# An antibody Fv against a bacterial hydroperoxide reductase

The target was a bacterial hydroperoxide reductase, an enzyme that disposes of peroxides. Its site combined a loop carrying charged and hydrophobic side chains with a neighbouring helix.

Target sequence: MSLTVFRGTAKLMEGMAVECQSGDHRFVLDEPKELGGSDTGMNPIAATLCALGACQAIVASCYAKAKGIELEEYWVEVEGDLDVRGFQGDKTVKPGIQAIRCKSHVKAKNSRAEIEEFVKFVEETCPVGDTIKNSASISSEIVIEG

Starting antibody Fv: VH: QVQLVQSGAEVKKPGSSVKVSCKASGYTSDYYYIHWVRQAPGQGLEWIGYIIPSSGYTEYNQKFKDKATITADESTNTAYMELSSLRSEDTAVYYCARGVLQLAYWGQGTLVTVSS VL: DIQMTQSPSTLSASVGDRVTITCSASSSVNFLHWYQQKPGKAPKLLIYTNSRLESGVPARFSGSGSGTEFTLTISSLQPDDFATYYCHQSTGGRHTFGQGTKVEVK

This is the structural model for those sequences.
Amino acid sequence: MSLTVFRGTAKLMEGMAVECQSGDHRFVLDEPKELGGSDTGMNPIAATLCALGACQAIVASCYAKAKGIELEEYWVEVEGDLDVRGFQGDKTVKPGIQAIRCKSHVKAKNSRAEIEEFVKFVEETCPVGDTIKNSASISSEIVIEG
Amino acid sequence: QVQLVQSGAEVKKPGSSVKVSCKASGYTSDYYYIHWVRQAPGQGLEWIGYIIPSSGYTEYNQKFKDKATITADESTNTAYMELSSLRSEDTAVYYCARGVLQLAYWGQGTLVTVSS
Amino acid sequence: DIQMTQSPSTLSASVGDRVTITCSASSSVNFLHWYQQKPGKAPKLLIYTNSRLESGVPARFSGSGSGTEFTLTISSLQPDDFATYYCHQSTGGRHTFGQGTKVEVK
Repeated sequence: MSLTVFRGTAKLMEGMAVECQSGDHRFVLDEPKELGGSDTGMNPIAATLCALGACQAIVASCYAKAKGIELEEYWVEVEGDLDVRGFQGDKTVKPGIQAIRCKSHVKAKNSRAEIEEFVKFVEETCPVGDTIKNSASISSEIVIEG
Repeated sequence: QVQLVQSGAEVKKPGSSVKVSCKASGYTSDYYYIHWVRQAPGQGLEWIGYIIPSSGYTEYNQKFKDKATITADESTNTAYMELSSLRSEDTAVYYCARGVLQLAYWGQGTLVTVSS
Repeated sequence: DIQMTQSPSTLSASVGDRVTITCSASSSVNFLHWYQQKPGKAPKLLIYTNSRLESGVPARFSGSGSGTEFTLTISSLQPDDFATYYCHQSTGGRHTFGQGTKVEVK
């Protein structure tokens, strides 16, 4: 298989704030005060939802012309349902997002049917969307710093 | 600043009900619970339950499940707790509080007195 | 539900004393918080998630512990610190307060 490796690092800073980095690009994730953070960045759940929406918008940008779509505007609202009790230690509660809903806002000079078919293509082609829907394997290694 | 302002003190007769309000103002995140906490005269704090205003989900301490009903109106940023079938042992200060893991913001408390 | 037991129930101390209050849980607790309450006032958050100091709380307050045993320490008691202190656990979305510890003038 022709696999390219994508990389990121995430480093805990003061409190709960985490500096995330991929290549030369950096951003901070945190938690709201209600979850014990300092509210200096969006939380990881929100960032995951934003990454999904961003991936869809990027795919739309890449393929609009090839699909005959005269695209003027594409943006995505994303919601996810999560029960915090799993994070809080209730082992009968799944800690992850249980359902995700996307609402795509499209402005284009095409018919409704053409736009609907394009959005379906975008959602099916989106690497982040596929990863969430069809889980990748996760393995781990521990390095203890001295 | 987040502020929680509760409705005023109530004097009620046994067998009646009371509804206490808790209005939030100031900057807030979209993700929060509103808790209710009881403190009888000279006693400690007892957790009653919470509501997640965005979904209407409620969770109760089993002790208060048949006594308290927690509701919220997200459009007005107001939570409510109704106490039913009041008895003299229901006399207490009732606090609302905001948080998820910890209770970071507290209302001023509402004294409910039940006497004949 | 997880039972929380504070010790002592009442503590007499003088300004400048090191004060230690303990909170014991009937089973393991992931999220333990401490509150100060003065007569006629709402509780005030001091320490959250075991050892994190709330904004605006003096550095003489500290929290420690894990599992089933937790400690609130006041390193040098000040006049403003005579109050009742409560621990509170929120593991699994279930909430329990300790019965309280009153810190009073010796």

Residues are numbered sequentially along each chain, without an antibody numbering scheme. All structures were predicted, and every change in binding was computed from them rather than measured.

In the starting model, the heavy chain's third binding loop, CDR-H3, lay against the target loop. Heavy-chain R98 formed a salt bridge with target E34, while heavy-chain V100 and L101 made backbone hydrogen bonds to that residue's backbone and rested against target L35. At the helix, light-chain F31, S90 and G92 gathered around target Q88.

## CDR-L2 and the edge of the site

The first trial, light-chain R52M, left computed binding about the same. The arginine had rested against target M16, and the methionine lay against target G15 instead. Trading a charged side chain for a neutral one of similar flexibility apparently exchanged comparable contacts. The starting design remained the running best.

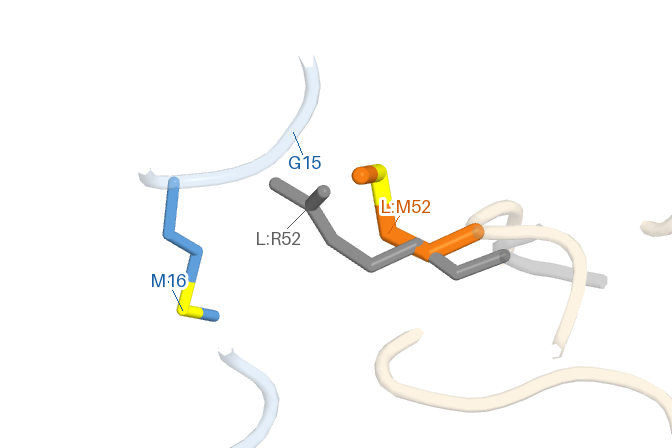
Light-chain R52M near target G15 and M16, with the old side chain in gray, the new one in orange and target residues in blue. Throughout, dashed lines are the polar contacts of just the one model drawn; some don't hold up in repeat predictions, and the text doesn't count them.

## CDR-H3 and CDR-L3

With heavy-chain V100N and L101F together, computed binding went down sharply. The valine had fitted against target E34, L35 and V84, and the leucine against target L35 and Q88. The variant could not be placed reliably, so its contacts were unknown. A polar asparagine may have suited this partly hydrophobic surface poorly, or the phenylalanine may have crowded it. Neither edit was kept.

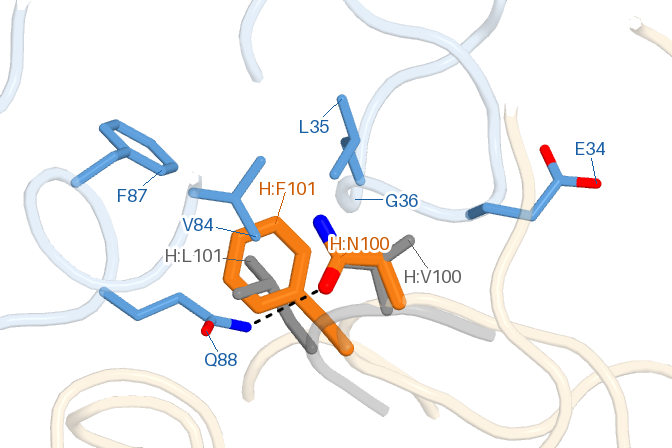
Heavy-chain V100N and L101F with target E34, L35, G36, V84, F87 and Q88.

Pairing heavy-chain Q102S with light-chain S90K brought a large predicted loss, and both were dropped. The glutamine had hydrogen-bonded to the backbone of target K33, and light-chain S90 had bonded through its own backbone to target Q88. No dependable arrangement emerged for the variant. Serine might have been too short to replace glutamine, or lysine too bulky beside the helix, but the trial did not separate these possibilities.

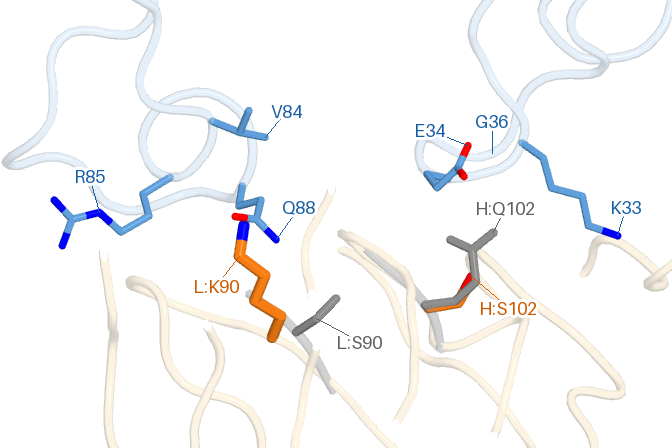
Heavy-chain Q102S and light-chain S90K, overlaid on the earlier design's pose, with target K33, E34, G36, V84, R85 and Q88.

Heavy-chain A104V produced a predicted gain and became part of the running best. Alanine had only grazed target K33, whereas valine settled against it. Lysine carries a long hydrocarbon stem beneath its charged tip, so a slightly larger hydrophobic partner plausibly improved the fit. Because this edit came alone, the gain could be assigned to it.

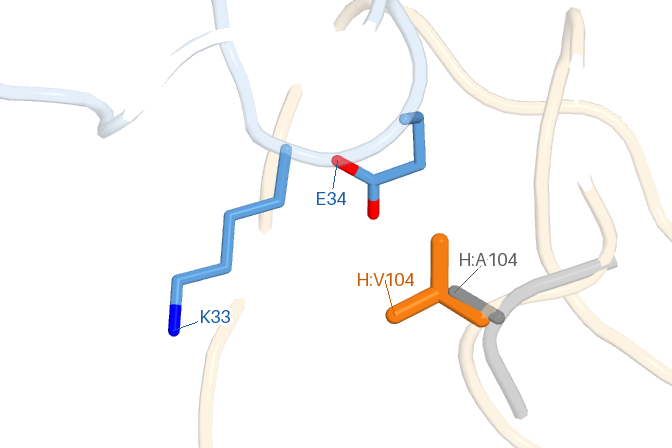
Heavy-chain A104V beside target K33 and E34.

## CDR-H1, CDR-H2 and their neighbours

Heavy-chain D30Y made no appreciable difference to computed binding and was set aside. Neither the aspartate nor the tyrosine held a lasting contact with the target, so the added aromatic surface apparently went unused in this design.

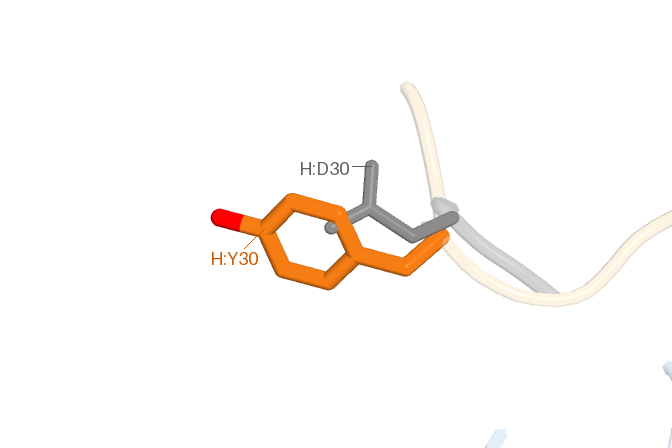
Heavy-chain D30Y, with no target residue near enough to draw.

Computed binding went up when heavy-chain Y57D was combined with light-chain Y48L, and both were carried forward. Heavy-chain Y57 had hydrogen-bonded to target R85, while the aspartate found no regular partner. In the light-chain framework, leucine retained the tyrosine's contact with target G36.

Other residues adjusted: light-chain R52 left target M16 and hydrogen-bonded to the backbone of target G36, and heavy-chain R98 added close packing against target E34. The smaller leucine may have let the target loop seat more snugly, although neither edit was tested alone.

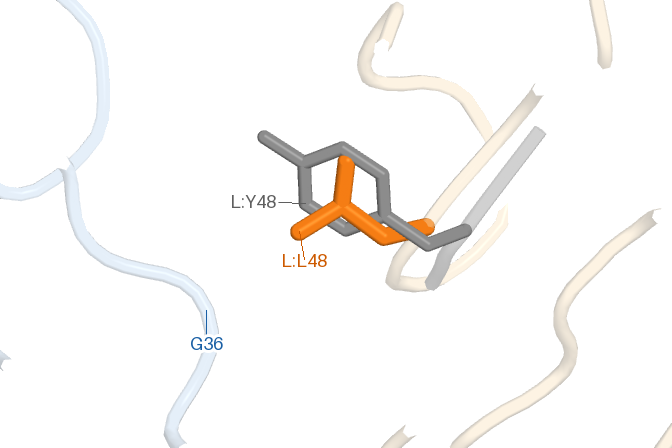
Light-chain Y48L next to target G36.

The trial of heavy-chain Y32E and G99A gave a large predicted loss, leaving the running best unchanged. The tyrosine had lain against target E34, which the glycine just brushed, and the variant's placement was too uncertain to interpret. The new glutamate could have repelled E34, while even alanine's methyl group could have disturbed a tight turn.

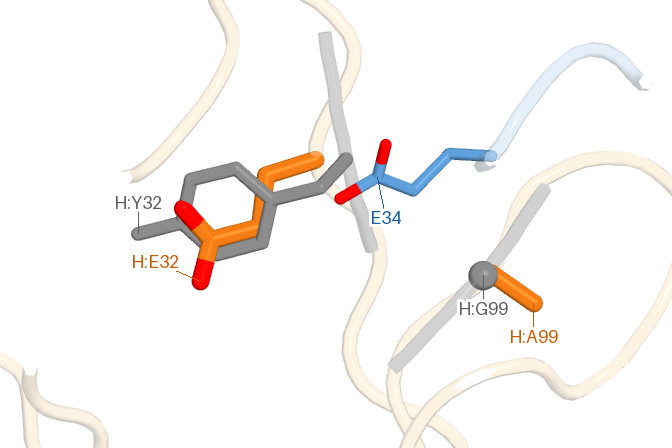
Heavy-chain Y32E and G99A around target E34.

After heavy-chain E59D, computed binding stayed roughly level, and the glutamate was retained. It had made glancing contact with target R85, which the shorter aspartate did not maintain. That marginal contact seemed to contribute little at this stage.

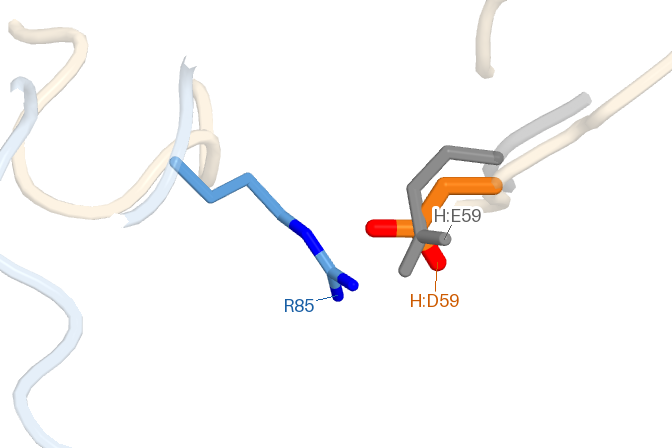
Heavy-chain E59D near target R85.

Heavy-chain D30Y and Y32N together yielded a predicted gain, and both entered the running best. Unlike the aspartate, heavy-chain Y30 lay against target P32, N43 and A46 and hydrogen-bonded to the backbone of N43. Such a patch suits tyrosine, which offers both a flat ring and hydrogen bonding. Heavy-chain N32 gave up the old contact with target E34, but heavy-chain Y27 gained packing and a hydrogen bond with target D39, and heavy-chain Y31 bonded to target E31.

Since D30Y alone had been neutral, shrinking heavy-chain residue 32 may have allowed CDR-H1 to rearrange. However, Y32N was never tried alone, and the running best had also changed between the two trials.

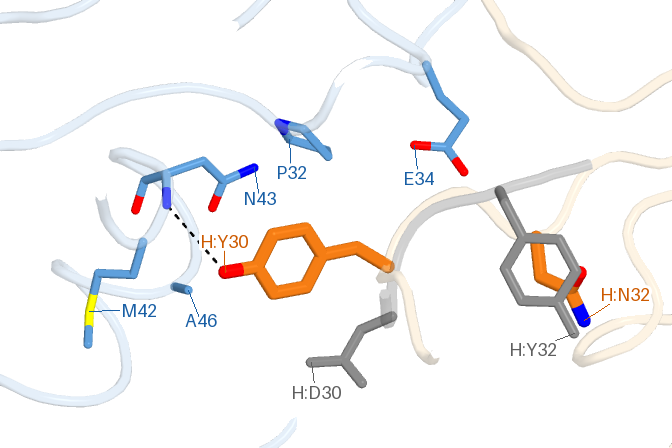
Heavy-chain D30Y and Y32N with target P32, E34, M42, N43 and A46.

## CDR-L2 and the start of CDR-H1

Light-chain N50A left computed binding essentially unchanged and was not adopted. Neither residue engaged the target consistently, so removing the amide appeared to cost the interface nothing.

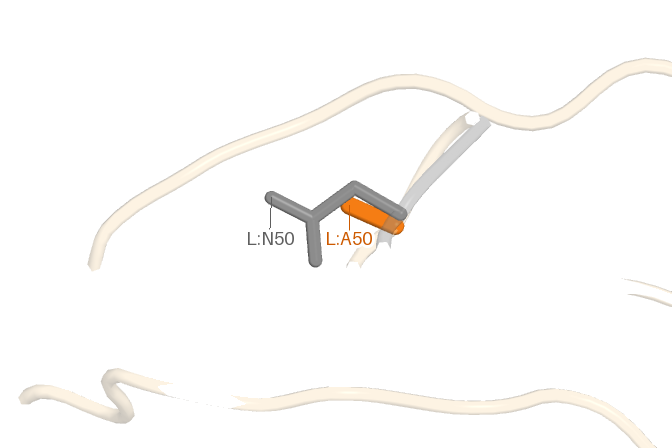
Light-chain N50A, with no target residue within drawing range.

Combining heavy-chain T28I with light-chain N50A was likewise neutral in the prediction, and the running best stood. Neither position held a steady target contact before or after. Heavy-chain Y27 did lose its packing and hydrogen bond with target D39, which suggested that this interaction was dispensable.

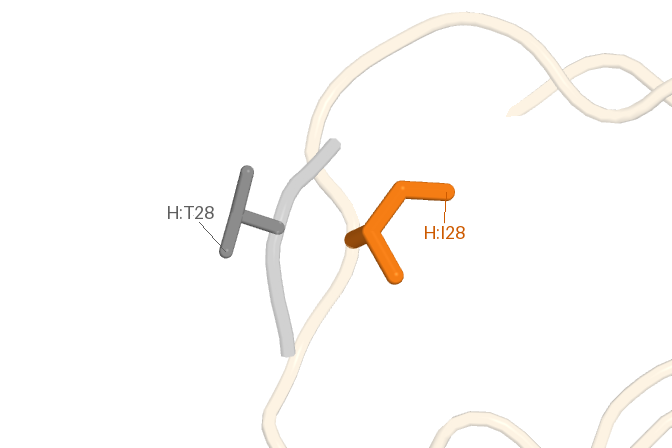
Heavy-chain T28I, with no target residue close enough to show.

## The surfaces facing the target loop and helix

Computed binding went down with heavy-chain Y30R and L101Q, so neither was retained. Arginine did not hold the tyrosine's patch, and heavy-chain Y27 and Y31 lost their links to target D39 and E31, respectively. Glutamine preserved the backbone bond to target E34 and the contact with target Q88, but replaced hydrophobic packing against target L35 with a hydrogen bond to its backbone. Light-chain G93 also gained a backbone bond to target Q88. The new polar contacts apparently did not make up for what was lost.

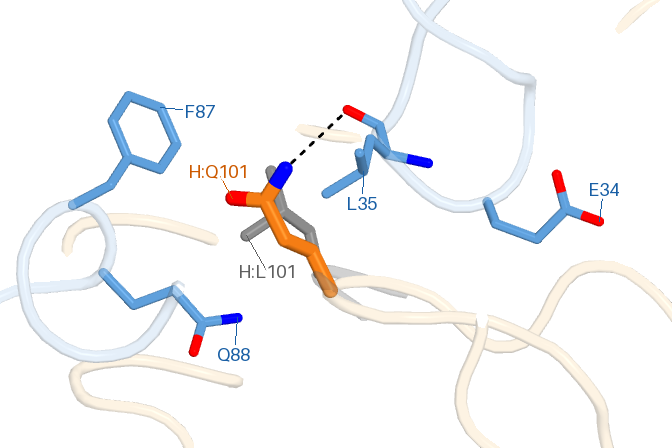
Heavy-chain L101Q among target E34, L35, F87 and Q88.

Heavy-chain Y30F with light-chain G92P caused a large predicted loss, and the pair was discarded. The tyrosine had occupied the patch around target N43, and the glycine had bonded backbone to backbone with target Q88. The variant had no trustworthy placement. Phenylalanine lacks tyrosine's hydroxyl, while proline constrains the backbone and removes its amide hydrogen, so either edit could have contributed.

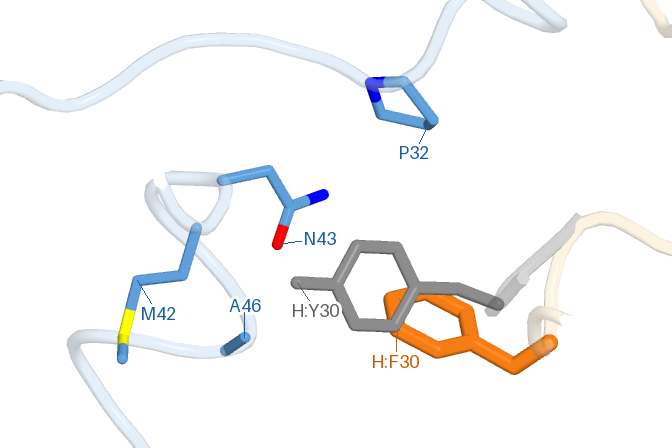
Heavy-chain Y30F with target P32, M42, N43 and A46.

Heavy-chain Q102K and light-chain F31W sent computed binding down and were not carried forward. Glutamine's hydrogen bonds to the backbones of target K33 and E34 gave way to faint lysine contacts with those residues and target G36. Tryptophan kept phenylalanine's contacts with target F87 and Q88. The missing hydrogen bonds offered the more visible explanation, though a cost from the larger ring could not be excluded.

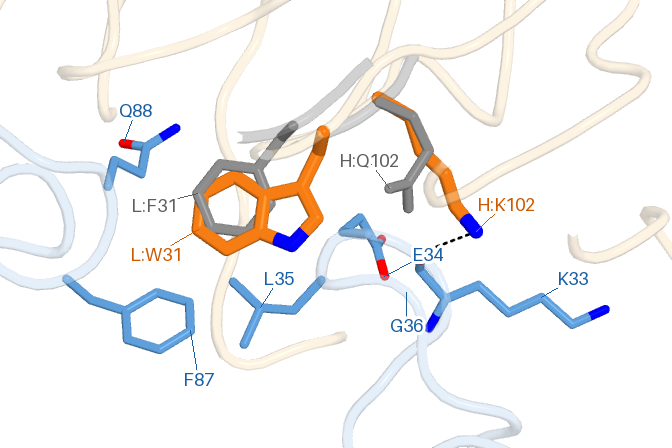
Heavy-chain Q102K and light-chain F31W with target K33, E34, L35, G36, F87 and Q88.

With heavy-chain G99H and light-chain G92R, computed binding fell steeply, and both glycines stayed. Heavy-chain G99 had only skimmed target E34, while light-chain G92 had supplied its backbone bond to target Q88. The variant could not be positioned with confidence. Large side chains may have been incompatible with the shape of either loop.

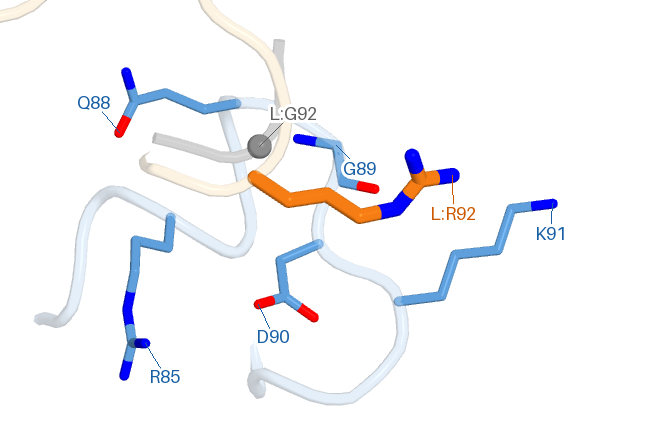
Light-chain G92R, overlaid on the earlier design's pose, with target R85, Q88, G89, D90 and K91.

Heavy-chain G99E alone gave a large predicted loss and was rejected. Glycine's contact with target E34 had been slight, yet replacing it left no reliable model of the complex. Charge repulsion was possible, but the alanine and histidine variants had also fared badly, albeit with companion edits. A need for glycine's small size or backbone freedom would fit all three results.

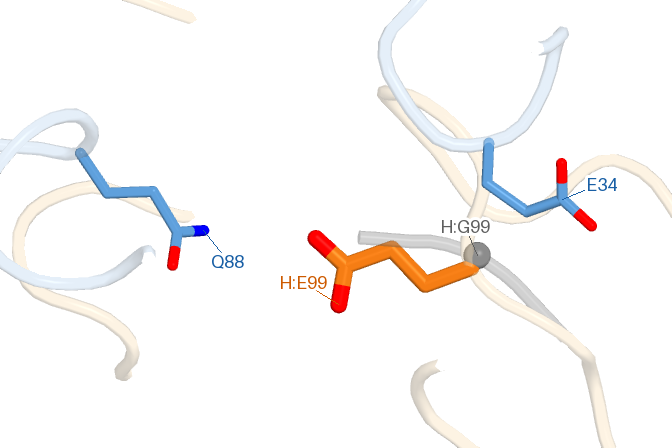
Heavy-chain G99E, overlaid on the earlier design's pose, with target E34 and Q88.

## The whole interface

The overall best design carried heavy-chain D30Y, Y32N, Y57D and A104V with light-chain Y48L. It showed a large predicted gain over the start, and its interface was modelled with moderate confidence.

Final antibody Fv: VH: QVQLVQSGAEVKKPGSSVKVSCKASGYTSYYNYIHWVRQAPGQGLEWIGYIIPSSGDTEYNQKFKDKATITADESTNTAYMELSSLRSEDTAVYYCARGVLQLVYWGQGTLVTVSS VL: DIQMTQSPSTLSASVGDRVTITCSASSSVNFLHWYQQKPGKAPKLLILTNSRLESGVPARFSGSGSGTEFTLTISSLQPDDFATYYCHQSTGGRHTFGQGTKVEVK

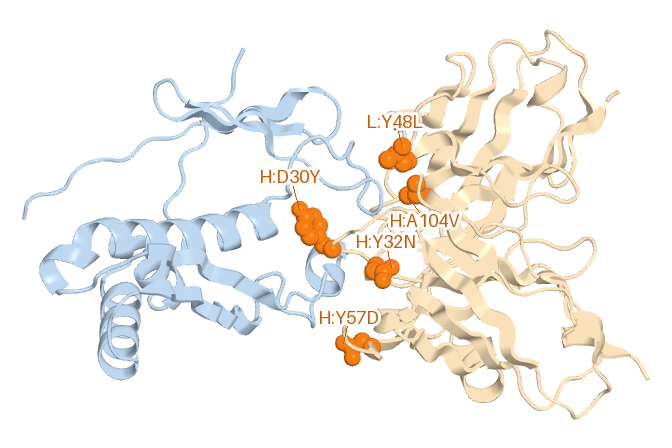
The final complex, with the target in pale blue, the binder in pale orange and side chains that differ from the start as orange spheres.

At the target loop, the predictions favored a positive heavy-chain R98 opposite target E34, aliphatic heavy-chain V100 and L101 against target L35 with their backbone bonds intact, and an amide at heavy-chain 102 to reach the target backbone. They also favored glycine at heavy-chain 99 and valine at heavy-chain 104, against target K33.

Around that core, they favored tyrosine at heavy-chain 30 on target P32, N43 and A46 when accompanied by the smaller heavy-chain N32, and light-chain L48 against target G36 in combination with heavy-chain D57. At the helix, the best design kept aromatic light-chain F31 against target F87 and Q88, and the small light-chain S90 and G92 bonded to Q88. Heavy-chain E59 formed a salt bridge with target R85 in the final model, though its value was unproven.

The predictions argued against replacing heavy-chain G99 and, less directly because the edits were paired, against polar residues at heavy-chain 100 or 101, loss of the heavy-chain Q102 amide, and bulky or rigid residues at light-chain 90 or 92.